# Mutational analysis of a nanobody designed against an ASCH domain-containing protein

The starting design was a nanobody that sat, mainly through CDR2, across a helix and neighbouring strands of its target, an ASCH domain-containing protein from Enterobacterales. All structures and outcomes here came from computation, not experiment.

Target sequence: MQQLTLVPRLMPAVRSGEKTSTIRWQEGDITMGPLRLVNQHDETDAVIVWVTQVDTLRLSEVAATLGKQEEWPDEVLLEGMREHYPEIRLSSEVQLITHLTPAETLQKLTKQ

Starting nanobody, numbered sequentially like the target: EVQLVESGGGLVQAGGSLRLSCVASGIDYGLDLMAWYRQPPGNERDWVATILNDLTADADSVKGRFTVSRDNAKNTLYLQMNSLEPEDTATYYCWDYTKEIWGQGTLVTVSS

A model of the two together, with the target as the first chain:
Amino acid sequence: MQQLTLVPRLMPAVRSGEKTSTIRWQEGDITMGPLRLVNQHDETDAVIVWVTQVDTLRLSEVAATLGKQEEWPDEVLLEGMREHYPEIRLSSEVQLITHLTPAETLQKLTKQ
Amino acid sequence: EVQLVESGGGLVQAGGSLRLSCVASGIDYGLDLMAWYRQPPGNERDWVATILNDLTADADSVKGRFTVSRDNAKNTLYLQMNSLEPEDTATYYCWDYTKEIWGQGTLVTVSS
Repeated sequence: MQQLTLVPRLMPAVRSGEKTSTIRWQEGDITMGPLRLVNQHDETDAVIVWVTQVDTLRLSEVAATLGKQEEWPDEVLLEGMREHYPEIRLSSEVQLITHLTPAETLQKLTKQ
Repeated sequence: EVQLVESGGGLVQAGGSLRLSCVASGIDYGLDLMAWYRQPPGNERDWVATILNDLTADADSVKGRFTVSRDNAKNTLYLQMNSLEPEDTATYYCWDYTKEIWGQGTLVTVSS
């Protein structure tokens, strides 16, 4: 099963279903299907979600793609991304990974 | 190599209870996405219950009577079966969605 690390402070939002996307730069390819999101400081703390879409786009385009243009002006988005990727630019090509909530993932796996 | 070994099956009277165990060996990723299936005599395998992270789902035929749980410290998946009916007679299998492997099965026979 493919996996990505996640900062500990974001794990609760993924578990609750508040967070349903992640932006990655130069971390290898993610495909549709199951994805294990792992607390970067505790490998026993993980959440499994189902990836429904993977987009490759410029970082500058992500806010519009998610409908978050007012929440994520360029300065805010870039500052947040540079916490993880110090050299990232608005022109950098990123993967925008969209996934179901944990509850939706369970429903998908158990409905036939 | 990952292996799953079920236990706890046996003969039980209708209305009785059993707890099945599935011990996983050779895993280092926890039992965060696991299922129980059952195969009645002469029939195909039917889904019984799934655990995903802290969420569970179960088939309508066992809802309210069966409970899936896990203990990651022991690498063990459980199925608590209460109010057993003759229609619950089957070989019960655990399934690991991550490695796509089955256990060997444990037979449950419910007599009237």

The binder's Trp47, Thr50, Leu52, Leu55, Ala57 and Tyr97 lined the target helix from Pro102 to Thr110. Its Leu33 and Leu52 met the target's strand residue Ile48, whose backbone was hydrogen-bonded to the binder's Asn53. Each variant was made from, and compared with, the best design so far, called the baseline. All mutations were in the binder.

## Thr50Tyr and Leu52Ile

In CDR2, Thr50 rested on the target's Leu106 and Thr110, and Leu52 on Ile48, Thr105 and Leu106. The pair was predicted to impair binding. Ile52 kept the same partners, while Tyr50 exchanged Leu106 for Leu109. The ring may have been too bulky against the helix, though neither mutation was tested alone.

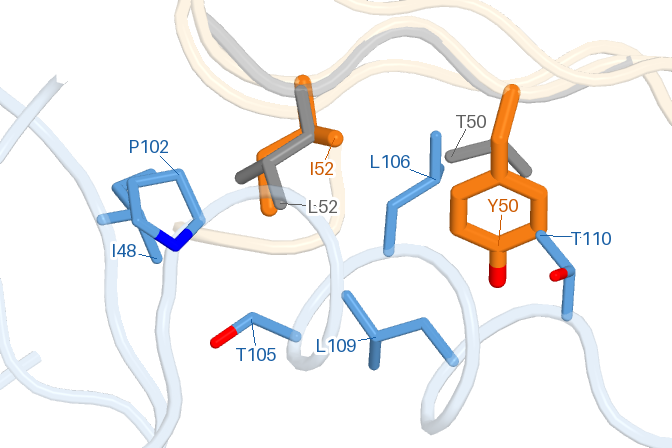
Thr50Tyr and Leu52Ile near target Ile48, Leu106, Leu109 and Thr110, with old side chains gray, new ones orange and target residues blue. Only one of the repeated predictions is pictured each time, with dashes for its possible hydrogen bonds; only those that persist from model to model count as bonds in the text.

## Asp32Thr

Asp32, in CDR1, only grazed the target's Arg36, Ala46 and Ile48. With threonine, predicted binding was essentially unchanged. Thr32 settled against Ala46, Val47 and Ile48, and binder Leu52 reached Pro102, but binder Asn53 lost its strand contacts. Gains and losses probably cancelled.

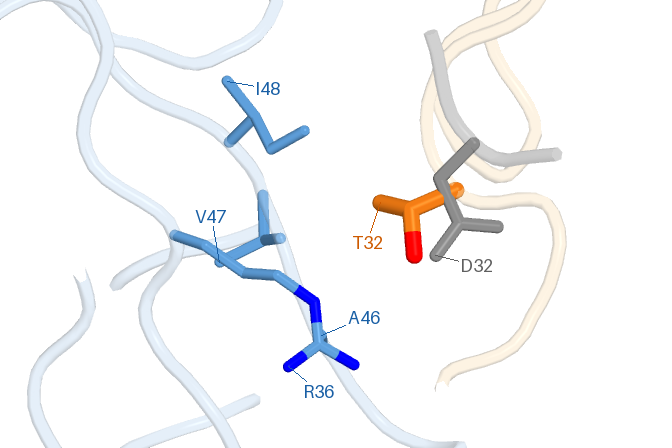
Asp32Thr beside target Arg36, Ala46, Val47 and Ile48.

## Tyr29Asp

Tyr29, in CDR1, made a backbone hydrogen bond to the target's Arg36. The modelled interaction stayed about level. Asp29 merely brushed Met1 and Arg36, suggesting that neither the ring nor that bond was essential.

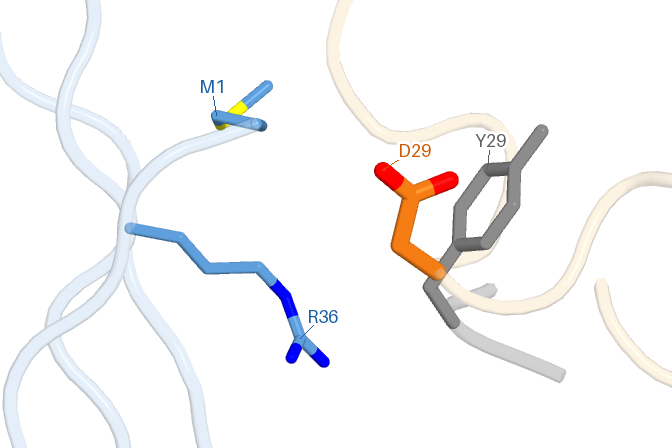
Tyr29Asp with target Met1 and Arg36.

## Tyr97Ala

Tyr97, in CDR3, lay against the target's Leu109. Shortening it to alanine weakened the modelled interaction. Ala97 only skimmed Met1, and presumably could not cover the hydrophobic leucine.

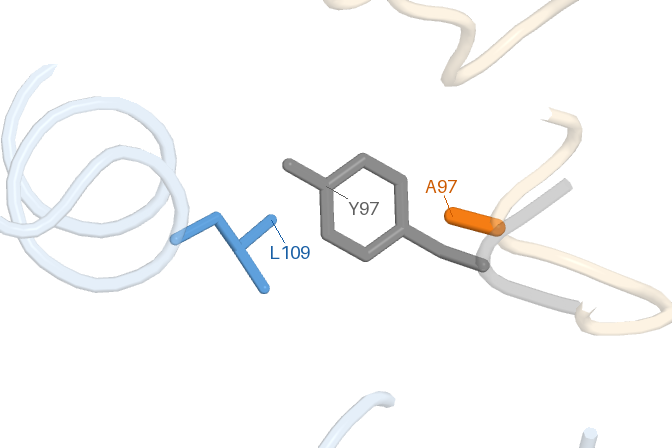
Tyr97Ala opposite target Leu109.

## Leu33Val

Leu33, in CDR1, spanned the target's Ile48 and Leu109. Valine made little difference to predicted binding. It retained only Ile48, and binder Asn53 lost its strand contacts, so these losses were apparently tolerable.

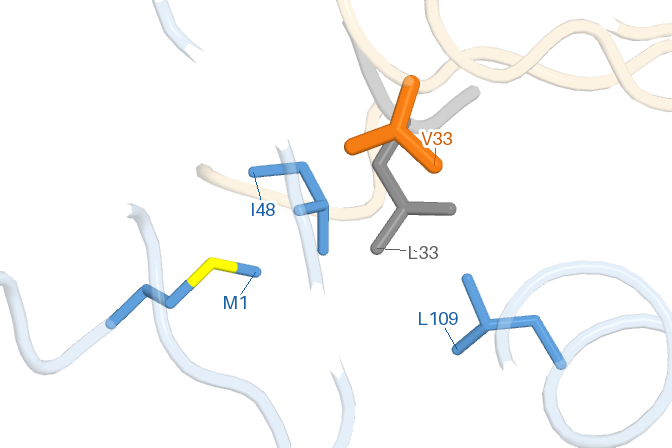
Leu33Val with target Met1, Ile48 and Leu109.

## Tyr97Arg

Arginine replaced the CDR3 ring that covered the target's Leu109. This was predicted to impair binding. Arg97 still reached Leu109, but a flexible, charged side chain probably suited that nonpolar surface less well.

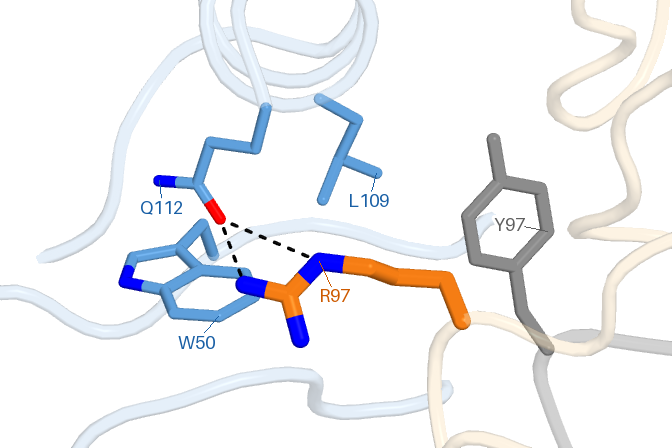
Tyr97Arg near target Trp50, Leu109 and Gln112.

## Tyr29Leu and Asn53Phe

Tyr29 bonded through its backbone to the target's Arg36, while Asn53, in CDR2, touched Val47 and bonded to the Ile48 backbone. The modelled interaction became far weaker. The complex could not be placed reliably, leaving no contacts to interpret. Since position 29 had tolerated aspartate, a bulky ring against the target strand was the likelier, though unproven, cause.

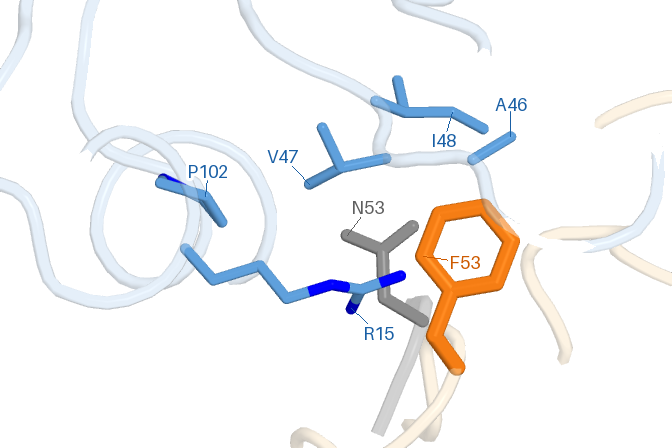
Asn53Phe near target Ala46, Val47 and Ile48.

## Thr56Met

Thr56, in CDR2, lay at the margin of the target's Leu106. Methionine left predicted binding much as it was. The longer side chain made equally little contact, suggesting a peripheral position.

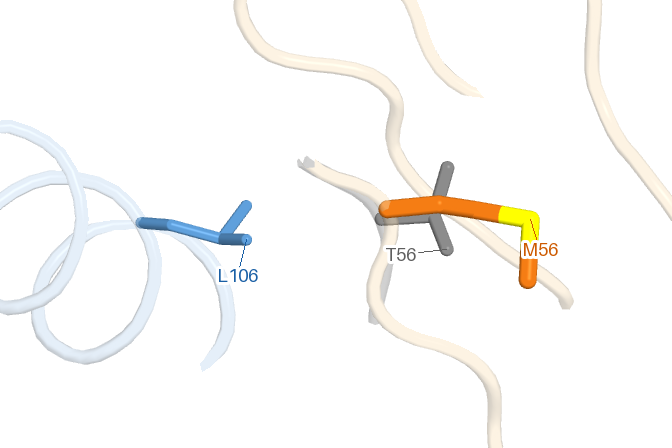
Thr56Met beside target Leu106.

## Asn53Leu and Leu55Trp

In CDR2, Asn53 met the target's Val47 and Ile48 backbone, and Leu55 covered Pro102 and Ala103. Together the mutations were predicted to impair binding severely. Leu53 lay along Ala46 to Ile48 without the hydrogen bond, and Trp55 only brushed Leu106. Despite new contacts elsewhere, binder Thr50 left the helix and Leu52 lost Thr105, suggesting that added bulk had unseated CDR2.

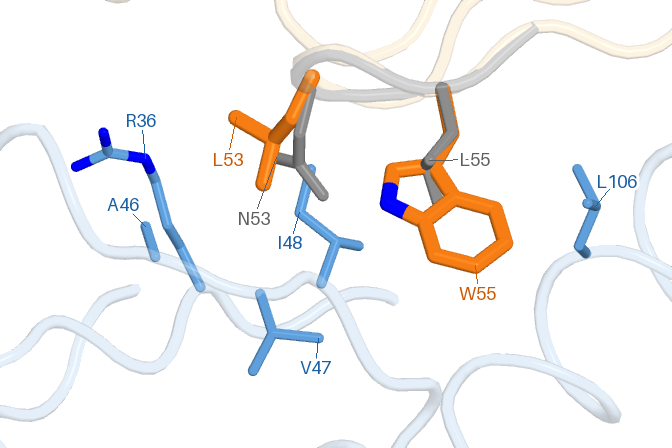
Asn53Leu and Leu55Trp near target Ala46, Val47, Ile48 and Leu106, with the old binder superimposed on the new pose.

## Tyr97Lys

Tyr97, the CDR3 partner of the target's Leu109, was changed to lysine. Predicted binding fell sharply, although Lys97 touched Leu109 and hydrogen-bonded to its backbone. As with arginine, a positive chain seemed a poor substitute for a ring, but the contacts did not explain the larger loss.

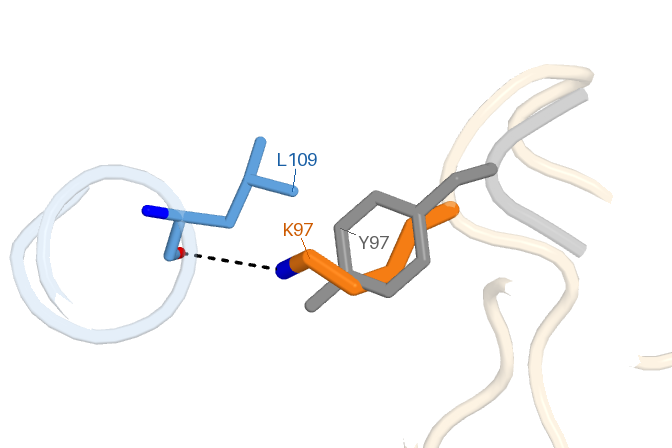
Tyr97Lys opposite target Leu109.

## Asp28Thr and Asp32Pro

In CDR1, Asp28 had no stable partner, and Asp32 grazed the target's Arg36, Ala46 and Ile48. The modelled interaction grew stronger, and this variant became the baseline. Pro32 sat against Ala46 and Ile48, and Thr28 brushed Glu43. Binder Leu52 gained Pro102 and Tyr97 gained Met1, while Asn53 lost its Ile48 hydrogen bond and Thr98 its hold on Met1. Proline may have stiffened the loop, and removing negative charge near the target's Glu43 may have helped; the effects were not separated.

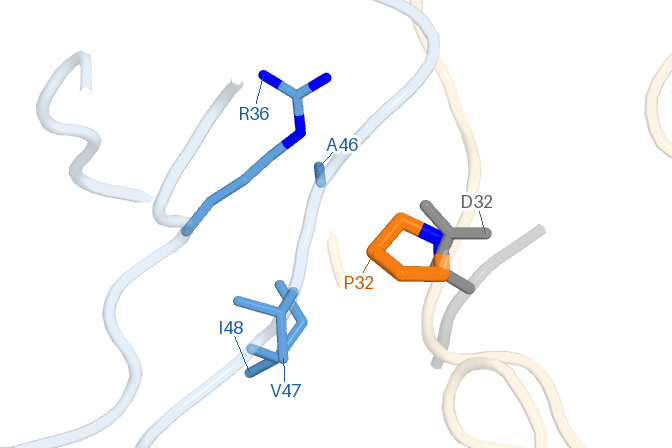
Asp32Pro beside target Arg36, Ala46, Val47 and Ile48.

## Tyr97Phe and Thr98Glu

In CDR3, Tyr97 now contacted the target's Met1, Pro34 and Leu109, while Thr98 lightly touched Met1, Arg36 and Ile48. The pair was predicted to improve binding and was carried forward. Phe97 kept the same nonpolar partners. Glu98 pressed more closely on its neighbours and formed a salt bridge with Arg36, and binder Pro32 gained Val47. The charge pair was a plausible source of the gain, although neither mutation was isolated.

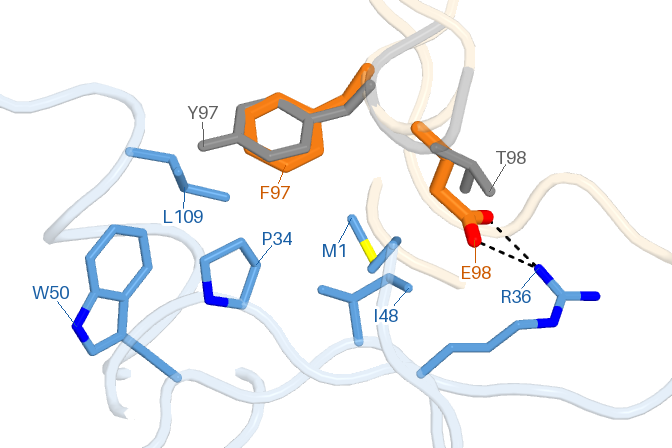
Tyr97Phe and Thr98Glu with target Met1, Pro34, Arg36, Ile48 and Leu109.

## Lys99Ser

Lys99, in CDR3, had no lasting contact with the target. Serine strengthened the modelled interaction and was retained in the baseline. Ser99 had no stable partner either, so the contacts did not explain the gain.

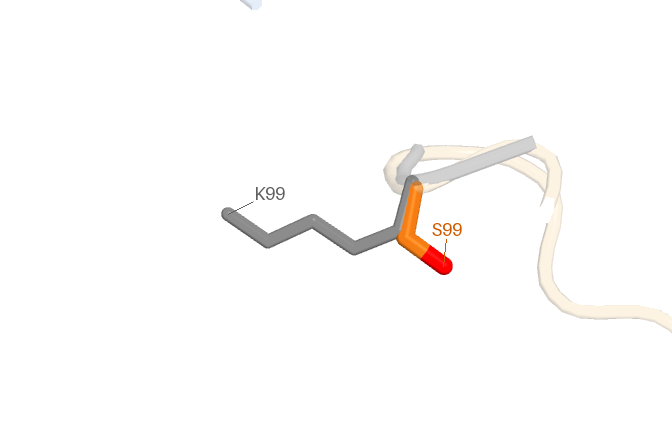
Lys99Ser, with no target residue near enough to be drawn.

## Leu33Tyr and Leu55Val

Leu33, in CDR1, rested on the target's Ile48, and Leu55, in CDR2, on Pro102 and Ala103. The modelled interaction weakened greatly. Tyr33 met Leu109 instead of Ile48, while Val55 kept its partners and added Leu106. Binder Asp54 gained a salt bridge to Arg15 and Asn53 regained its Ile48 bond, but Trp47 lost Thr110, Thr50 lost Leu106 and Tyr29 lost Glu43. The larger residue at 33 may have disturbed the fit, though valine could have contributed.

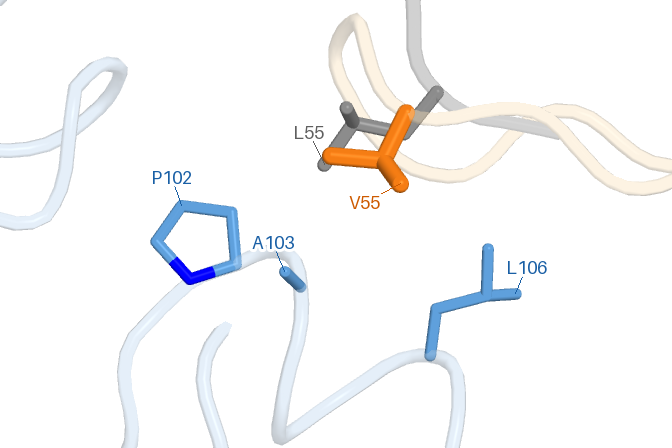
Leu55Val against target Pro102, Ala103 and Leu106.

## Tyr29Leu and Leu52Phe

Tyr29 now leaned on the target's Glu43, while Leu52 nestled among Ile48, Pro102, Thr105 and Leu106. A large loss of binding was predicted, and no dependable arrangement of the complex emerged. Phenylalanine may have overfilled the space between strand and helix, but Tyr29Leu, present in both variants that could not be placed, remained a suspect.

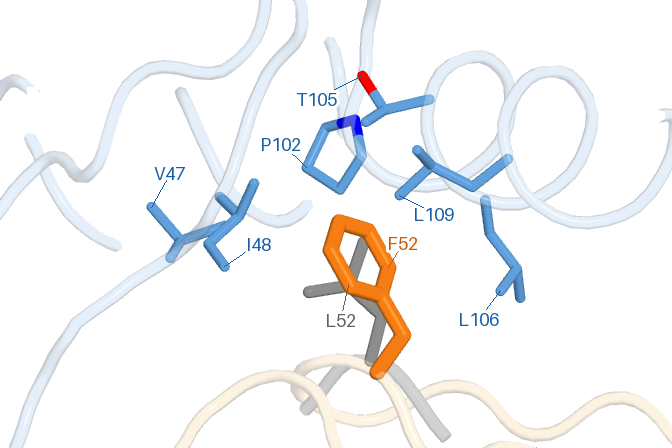
Leu52Phe among target Ile48, Pro102, Thr105 and Leu106.

## Pro32Ser and Asn53Pro

Pro32 lay along the target's Ala46, Val47 and Ile48, while Asn53 touched Val47 and bonded to the Ala46 backbone. These mutations made the modelled interaction much weaker. The binder shifted, with Ser32 barely reaching Ile48 and Pro53 lying on the strand without a hydrogen bond. Despite some new contacts, CDR1 lost its hydrogen bonds to Glu43 and Arg36. Either mutation could have altered the loop geometry.

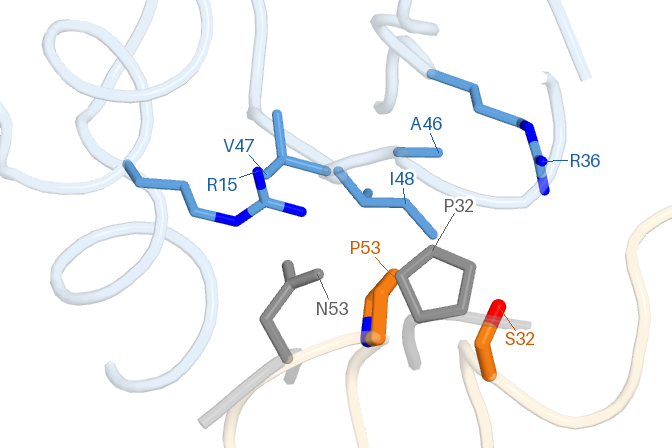
Pro32Ser and Asn53Pro near target Arg36, Ala46, Val47 and Ile48.

## The final design and what the target favored

The best design carried Asp28Thr, Asp32Pro, Tyr97Phe, Thr98Glu and Lys99Ser. It was predicted to bind far better than the start, through a confidently modelled interface.

Final sequence: EVQLVESGGGLVQAGGSLRLSCVASGITYGLPLMAWYRQPPGNERDWVATILNDLTADADSVKGRFTVSRDNAKNTLYLQMNSLEPEDTATYYCWDFESEIWGQGTLVTVSS

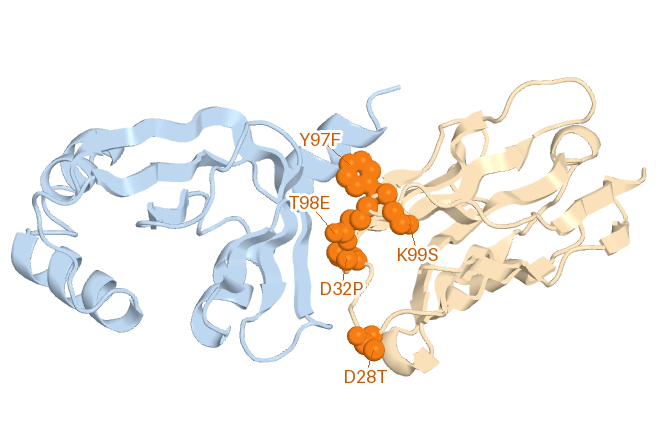
The final complex, with the target pale blue, the binder pale orange and the mutated side chains as orange spheres.

The predictions favored close, mostly nonpolar coverage of the target's helix and strands. Binder Leu52 bridged Ile48 and the helix, flanked by Trp47, Thr50, Leu55 and Ala57 on the helix and Pro32 and Leu33 on the strand. Position 97 preferred an aromatic ring against Met1, Pro34 and Leu109. Polar contacts completed the favored design: Glu98 paired with the target's Arg36, Thr28 bonded to Glu43, the Gly30 backbone to both, and Asn53 to the Ala46 backbone. Serine was preferred to lysine at 99, for unclear reasons.

The predictions argued against alanine or a positive charge at binder position 97. More tentatively, because these mutations came in pairs, they disfavored large aromatic residues at 33, 50, 52 and 55, leucine at 29, and nonpolar replacements for Asn53.